# Designing a minibinder against an OmpA family protein

The target is an OmpA family protein from Gammaproteobacteria, and the sequence shown may be a single domain of it. Its binding site combines an exposed strand edge with neighboring helices and loops. A 94-residue minibinder pairs a strand with that edge and lays a helix alongside.

Target sequence: MLARRVLIEGHTDSVGNAQSNQRLSERRADSVRSYLTRQGISPDRLSTSGMGEARPIATNEDASGRQQNRRVEVIIENAPDRSVGGS

Starting binder sequence: SDDESPNRETLTFPDPSSISEEFAKQIQYLLLQIIDSKVNKNAKKAIKLMRELDSILREYAEAKDKKNAEKKLKKLKKEMREKFKEIEEILEED

Co-folded model of the target and the binder:
């Protein structure tokens, strides 16, 4: 039986206190995890991390980039596929 | 040879406060359905559609910051709802 593993990462922009951003990002990730475990997903399948403001994907110098940084990333590990055979 | 690469998919969603609580809860529901799926092909299709949904959600989050965006927000809400339904249908196909 194949069980998907899921990593849930919370992220913020750089506005405000870094410690508050760390806690906010942790709460975002944990909220998703808590929902999934309440619905019956084994906790062993779920990992969470709060990344605070440390991993921007866009500039923090304008509103659009900050909006992109305020996010949740969900990394879903799929079941292994077969290797490509001949062509 | 590069046969050892893990098969992972990454989904990104805007902060819940940048969209609506209802859409944020719907995203969590879709994640549950994908994680609970036992057929990789259905999950891969749903993940691709969720990336399209993320693009729409980001347009919504940007439009919320602009004046006189009510028509655009209503259009985007409709597009998001249609995408949610499309994803649910893929996940319910055997």
């Amino acid at each position: 039986m194949l069980a998907r593993r899921v990593l849930i990462e919370g992220h913020t922009d750089s506005v405000g206190n870094a410690q508050s951003n760390q806690r906010l990002s942790e709460r975002r990730a944990d909220s998703v995890r808590s929902y999934l475990t309440r619905q019956g997903i084994s906790p062993d399948r779920l990992s969470t991390s709060g990344m605070g403001e440390a991993r921007p994907i866009a500039t923090n110098e304008d509103a659009s980039g900050r909006q992109q940084n305020r996010r949740v990333e969900v990394i879903i590990e799929n079941a292994p596929d077969r290797s490509v055979g001949g062509s | 040879s590069d046969d050892e690469s893990p098969n992972r998919e990454t989904l990104t969603f805007p902060d819940p406060s940048s969209i609506s609580e209802e859409f944020a809860k719907q995203i969590q529901y879709l994640l549950l359905q994908i994680i609970d799926s036992k057929v990789n092909k259905n999950a891969k299709k749903a993940i691709k559609l969720m990336r399209e949904l993320d693009s729409i959600l980001r347009e919504y989050a940007e439009a919320k910051d602009k004046k006189n965006a009510e028509k655009k927000l209503k259009k985007l809400k409709k597009e998001m709802r249609e995408k949610f339904k499309e994803i649910e249908e893929i996940l319910e196909e055997d």

All structures and binding outcomes here come from computation, not measurement. Every replacement is in the binder. Each mutant is built from and compared with the reference, the best design so far, which is initially the starting binder.

## The paired strand and first helix

What does L11R/E62D do? Binder L11 pairs its backbone with target V74, while E62, in the second helix, hydrogen-bonds to target S64.

The mutant is predicted to bind far more weakly, and no reliable complex emerges. A charge beside the nonpolar V74 is a plausible cause, but the shortened acid at 62 cannot be excluded.

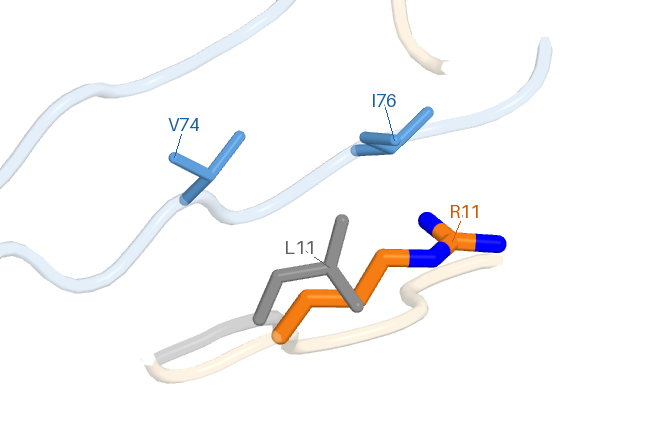
L11R near target V74 and I76, with the old side chain gray, the new one orange and target residues blue. In every panel, a dashed line is a polar contact in that particular model; a bond that most other predictions lack is treated as absent in the text.

How does I35W fare? In the first helix, I35 nestles against target V6, L36 and I41, and its backbone hydrogen-bonds to target R45.

The replacement is predicted to be severely damaging, leaving the binder's placement uncertain. Tryptophan is hydrophobic too, but its broad, rigid rings probably cannot fit where isoleucine sits.

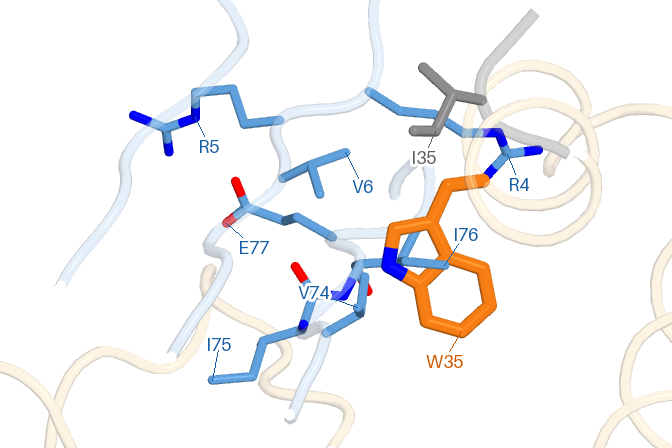
I35W laid onto the reference pose, with target R4, V6, V74 and I76 among the residues drawn.

What happens with L11K, alone at the strand position opposite target V74?

Predicted binding is much weaker, with no dependable docking arrangement. A positive charge here is therefore enough to upset the model. Lysine can make the same backbone bonds as leucine, so the likely problem is a charged tip in nonpolar surroundings.

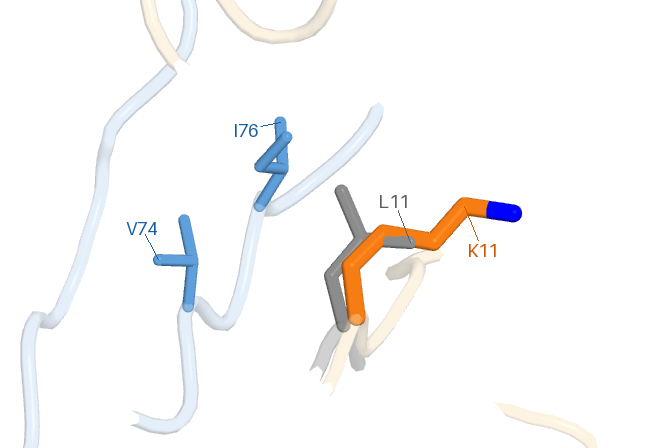
L11K beside target V74 and I76.

## The rim at target Y35

Does Y29M matter, given that Y29 in the first helix only grazes target Y35?

It is predicted to be neutral. Methionine makes equally slight contact, suggesting that the tyrosine ring contributes little.

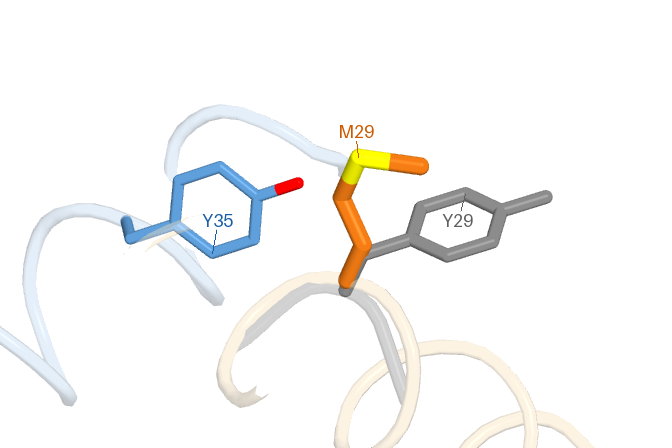
Y29M next to target Y35.

And Y29H, which puts a smaller, more polar ring at that glancing contact?

This is predicted to be tolerated, and the reference stays. Histidine still just brushes target Y35. Elsewhere, binder R58 gains a hydrogen bond to the backbone of target Q68, without evident benefit.

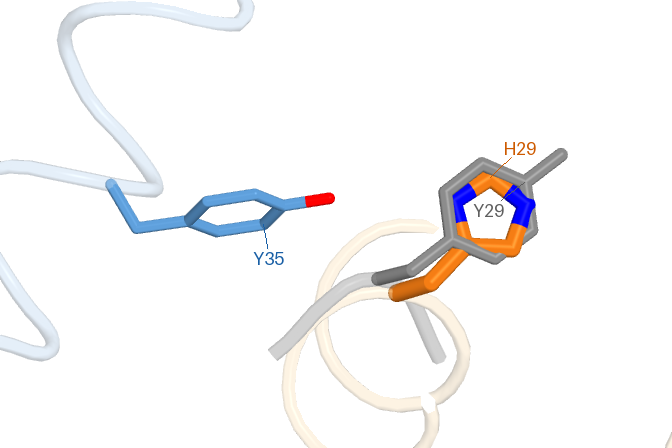
Y29H next to target Y35.

## Along the binder strand

What follows from F13I? F13 pairs its backbone with target V72 and rests its ring on target V74.

Predicted binding is about the same. Isoleucine keeps the backbone bond but leans on V72 instead, and binder N40 gains contact with target N78. An aliphatic side chain apparently serves as well as the ring.

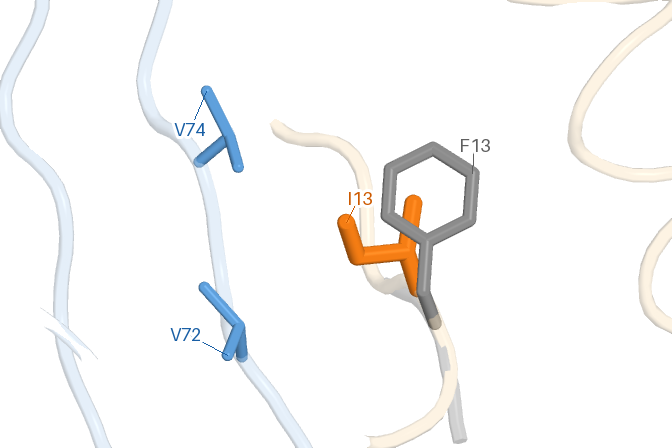
F13I with target V72 and V74.

How does E9Q/F13L compare? E9 pairs its backbone with target I76, while F13 bonds to target V72 and lies against V74.

The mutant is predicted to bind more tightly and becomes the reference. Q9 and L13 preserve those contacts. Binder N40 gains contact with target N78, but it also does so in the neutral F13I. Removing a charge near I76 may help, or leucine may fit better between the valines, but neither replacement is tested alone.

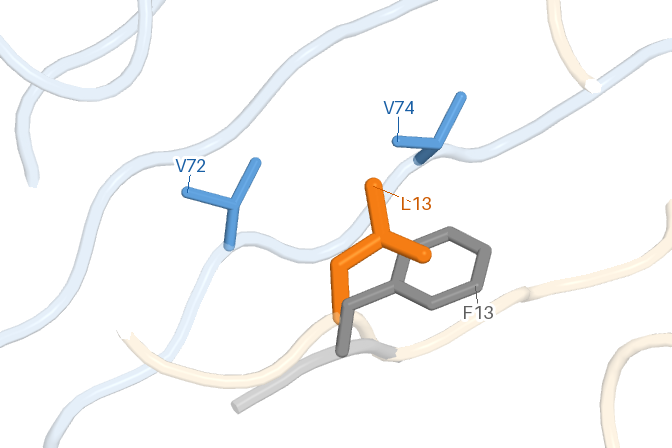
F13L, from the double mutant, with target V72 and V74.

What about S17E, in the loop after the strand, where serine makes no lasting target contact?

The replacement is predicted to be neutral. Glutamate also stays clear of the target, presumably in solvent. Nearby binder D15 gains a salt bridge with target R70, but this brings no apparent advantage.

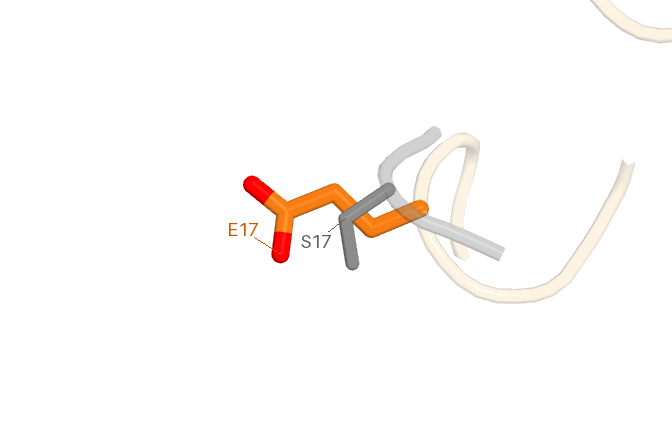
S17E, with no target residue close enough to draw.

What is the effect of R8P at the start of the strand, where arginine lies against target I75 and E77?

It is predicted to be tolerated, though it is not carried forward. Proline keeps the I75 contact but loses E77, and binder N7 loses its backbone bond with target N78. This end of the pairing seems able to loosen at little cost.

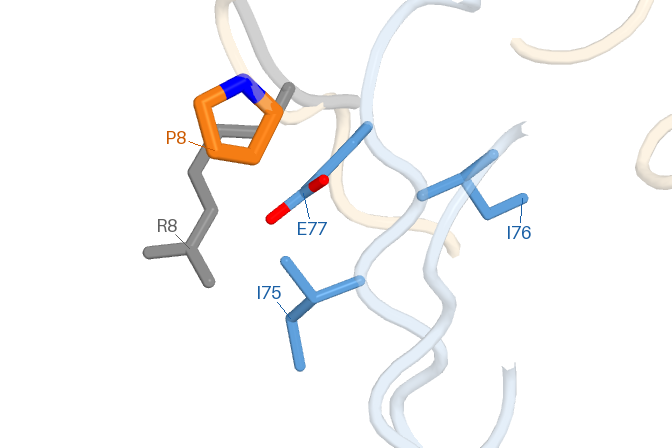
R8P alongside target I75, I76 and E77.

How does P14I turn out at the other end of the strand, where proline only skims target R70?

The replacement is predicted to be beneficial and joins E9Q/F13L in the reference. Isoleucine touches R70 just as lightly, so contacts do not explain the gain. It restores a backbone NH and favors extended conformations, which may steady the strand between the target-bonded L13 and D15.

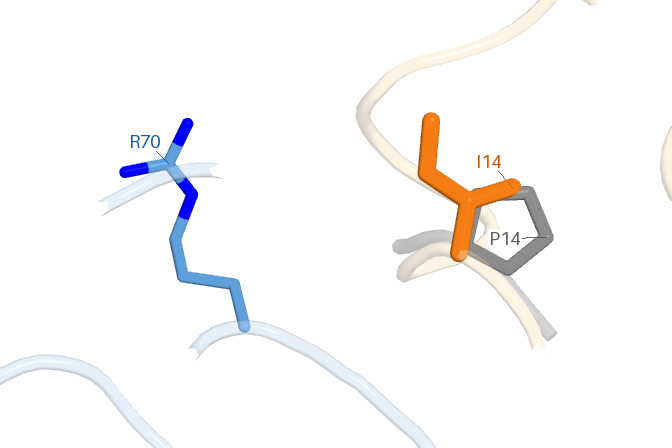
P14I near target R70.

## The helices and flanking loops

Does K44R change anything? K44, in the second helix, has no persistent partner on the target.

Predicted binding is essentially unchanged. Arginine keeps the charge and just reaches target N78, probably too lightly to matter.

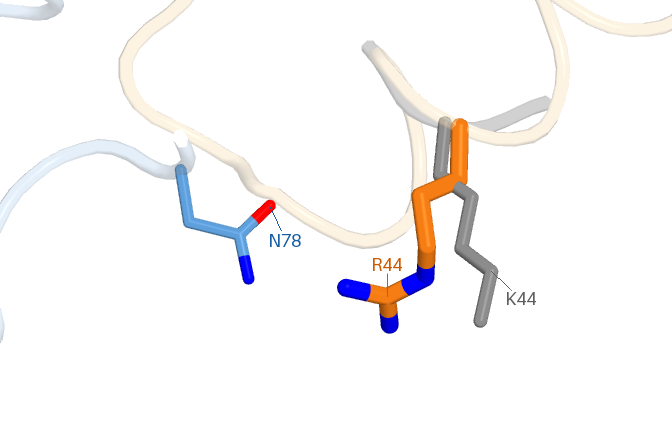
K44R near target N78.

What does I34E do in the first helix, where the backbone of I34 hydrogen-bonds to target R4?

It is predicted to be strongly deleterious, and the binder finds no well-defined position. An acid near arginine might look attractive, but the original bond uses the backbone. Isoleucine probably supplies nonpolar packing that holds this helix end in place, which glutamate cannot provide.

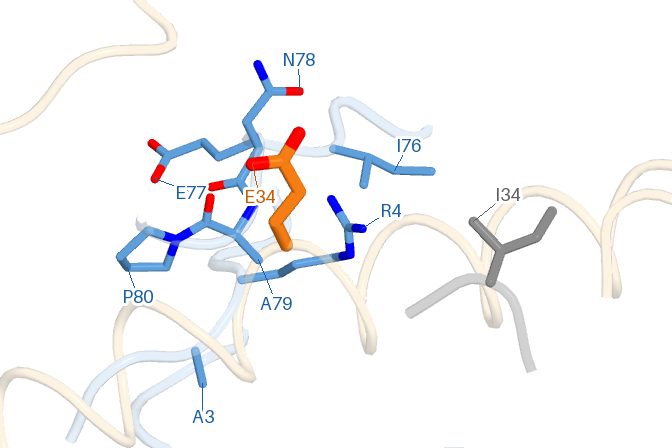
I34E laid onto the reference pose, with target R4, I76, N78 and A79 among the residues drawn.

How does Y29L/A61R fare? Y29 brushes target Y35, and A61, in the second helix, lightly touches target Q67.

This mutant is predicted to bind much more weakly. L29 remains marginal, while R61 presses against Q67, so added contact is no guarantee of improvement. The tolerance of methionine and histidine at 29 casts suspicion on the bulky arginine, but the pair leaves the cause unresolved.

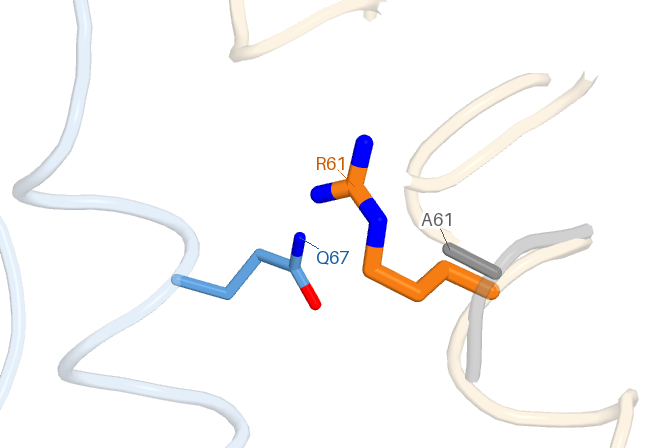
A61R and target Q67, with the old binder laid onto the new pose.

What comes of D15E/L32I? Loop residue D15 lies against target R28 and R70, forming a salt bridge with the former and a backbone bond with the latter. L32, in the first helix, contacts target L36, Q39 and I41.

The pair is predicted to be deleterious. E15 keeps the aspartate's interactions, while I32 trades target I41 for Y35. Earlier side-chain branching may spoil the helix's fit, or the longer acid may be harder to hold in place.

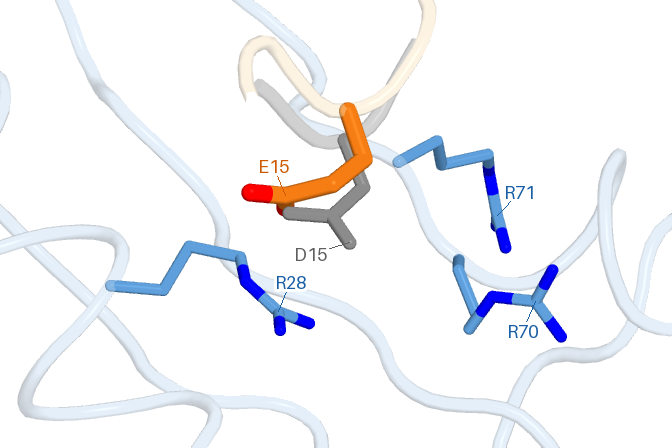
D15E among target R28, R70 and R71.

What happens with D36L at the end of the first helix, where aspartate makes only slight contact with target I41?

The replacement is predicted to be highly damaging. Leucine does settle against I41, but binder N40 loses its hydrogen bonds to target R4 and the A79 backbone, along with its N78 contact. The new packing may shift the turn between the helices, pulling N40 from its partners.

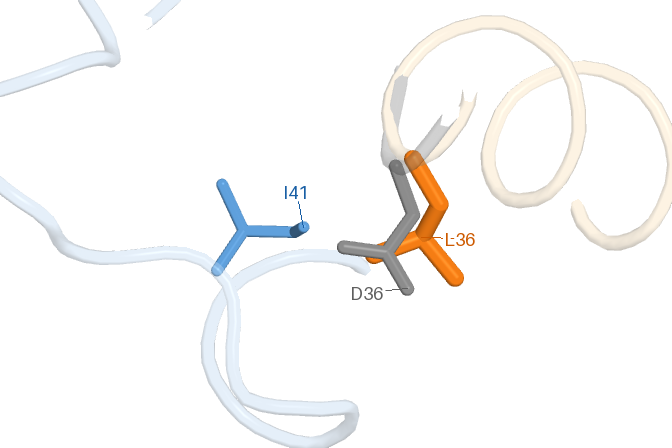
D36L beside target I41.

## The strand and its neighbors

How does L11N, polar but uncharged, behave at the position paired with target V74?

It is predicted to bind far more weakly, with no trustworthy bound arrangement. The difficulty at 11 thus seems to extend beyond charge, since a short amide is also a poor substitute for leucine's hydrocarbon.

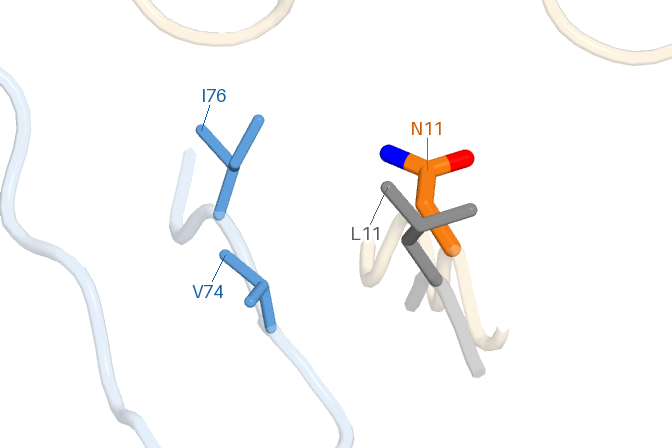
L11N beside target V74 and I76.

And L11A, which puts a small nonpolar residue opposite target V74?

Predicted binding is again much weaker. The complex does form with the V74 backbone bond intact, while binder L13 picks up contact with V74 and binder R58 with target Q68. These gains do not compensate. Taken together, the mutants at 11 suggest a need for both hydrophobicity and sufficient bulk.

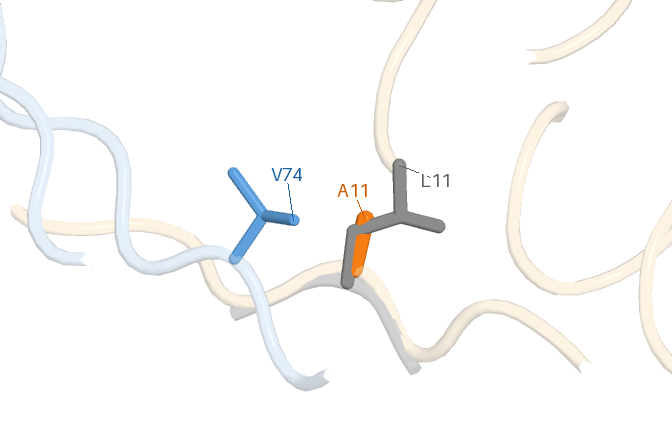
L11A opposite target V74.

What does T12I/Q28T do? Strand residue T12 rests on target R71, and Q28, in the first helix, rests on target Y35.

The combination is predicted to be very damaging. I12 keeps R71 and adds target E73, while T28 still meets Y35, so no lost contact explains the result. Isoleucine may suit its charged neighbors poorly, or threonine may weaken the helix.

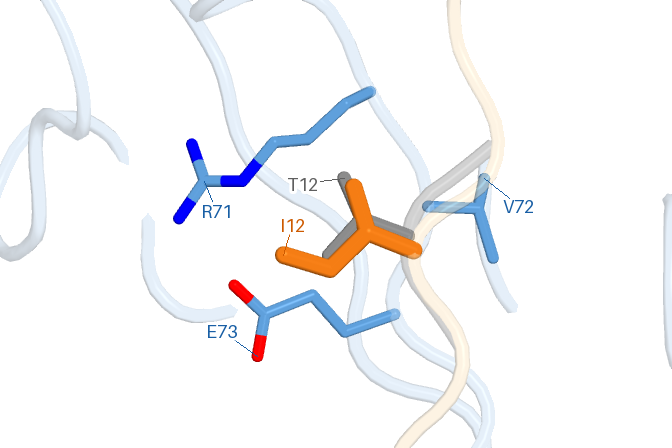
T12I facing target R71, V72 and E73.

How does N7L/E62K compare? Loop residue N7 pairs its backbone with target N78, while E62 now only grazes target S64 and Q67.

The mutant is predicted to bind more weakly. L7 and K62 keep those contacts, leaving the cause unclear. An exposed leucine or the charge reversal could be responsible.

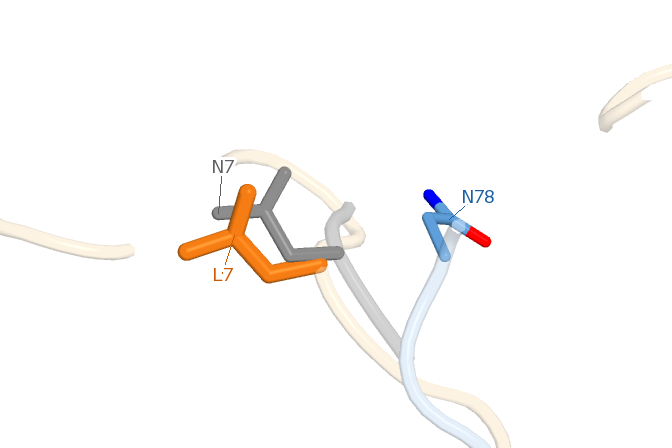
N7L next to target N78.

## The whole interface

The best design carries E9Q/F13L/P14I. It is predicted to bind far more tightly than the starting binder, with a confidently modelled interface.

Its sequence is: SDDESPNRQTLTLIDPSSISEEFAKQIQYLLLQIIDSKVNKNAKKAIKLMRELDSILREYAEAKDKKNAEKKLKKLKKEMREKFKEIEEILEED

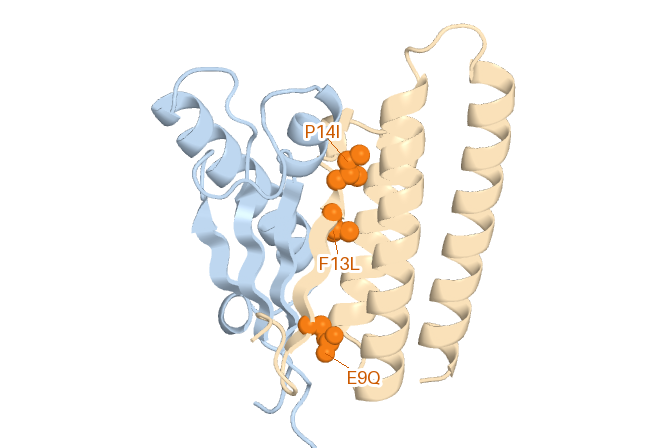
The final complex, with the target pale blue, the binder pale orange and side chains that differ from the start as orange spheres.

The predictions favor a binder strand whose positions 9, 11 and 13 pair with target I76, V74 and V72. Leucine at 11 outperforms every charged, polar or small alternative tried. Position 13 accepts several sizeable hydrophobic residues, with L13 and Q9 favored as a pair, and isoleucine is preferred to proline at 14. An acid at 15 meets target R28.

In the first helix, the models favor aliphatic packing, with L31 on target V74, L32 and I35 against the patch around target L36 and I41, and isoleucine kept at 34. They also favor retaining D36 and the polar N40, which bonds to target R4 and A79. Binder positions 8, 17, 29 and 44 tolerate the single replacements tried.

The predictions argue against a bulky ring at 35, an acid at 34, and hydrophobic contact at 36 bought at the expense of N40's hydrogen bonds. They also disfavor Y29L/A61R, D15E/L32I, T12I/Q28T and N7L/E62K, although only as pairs.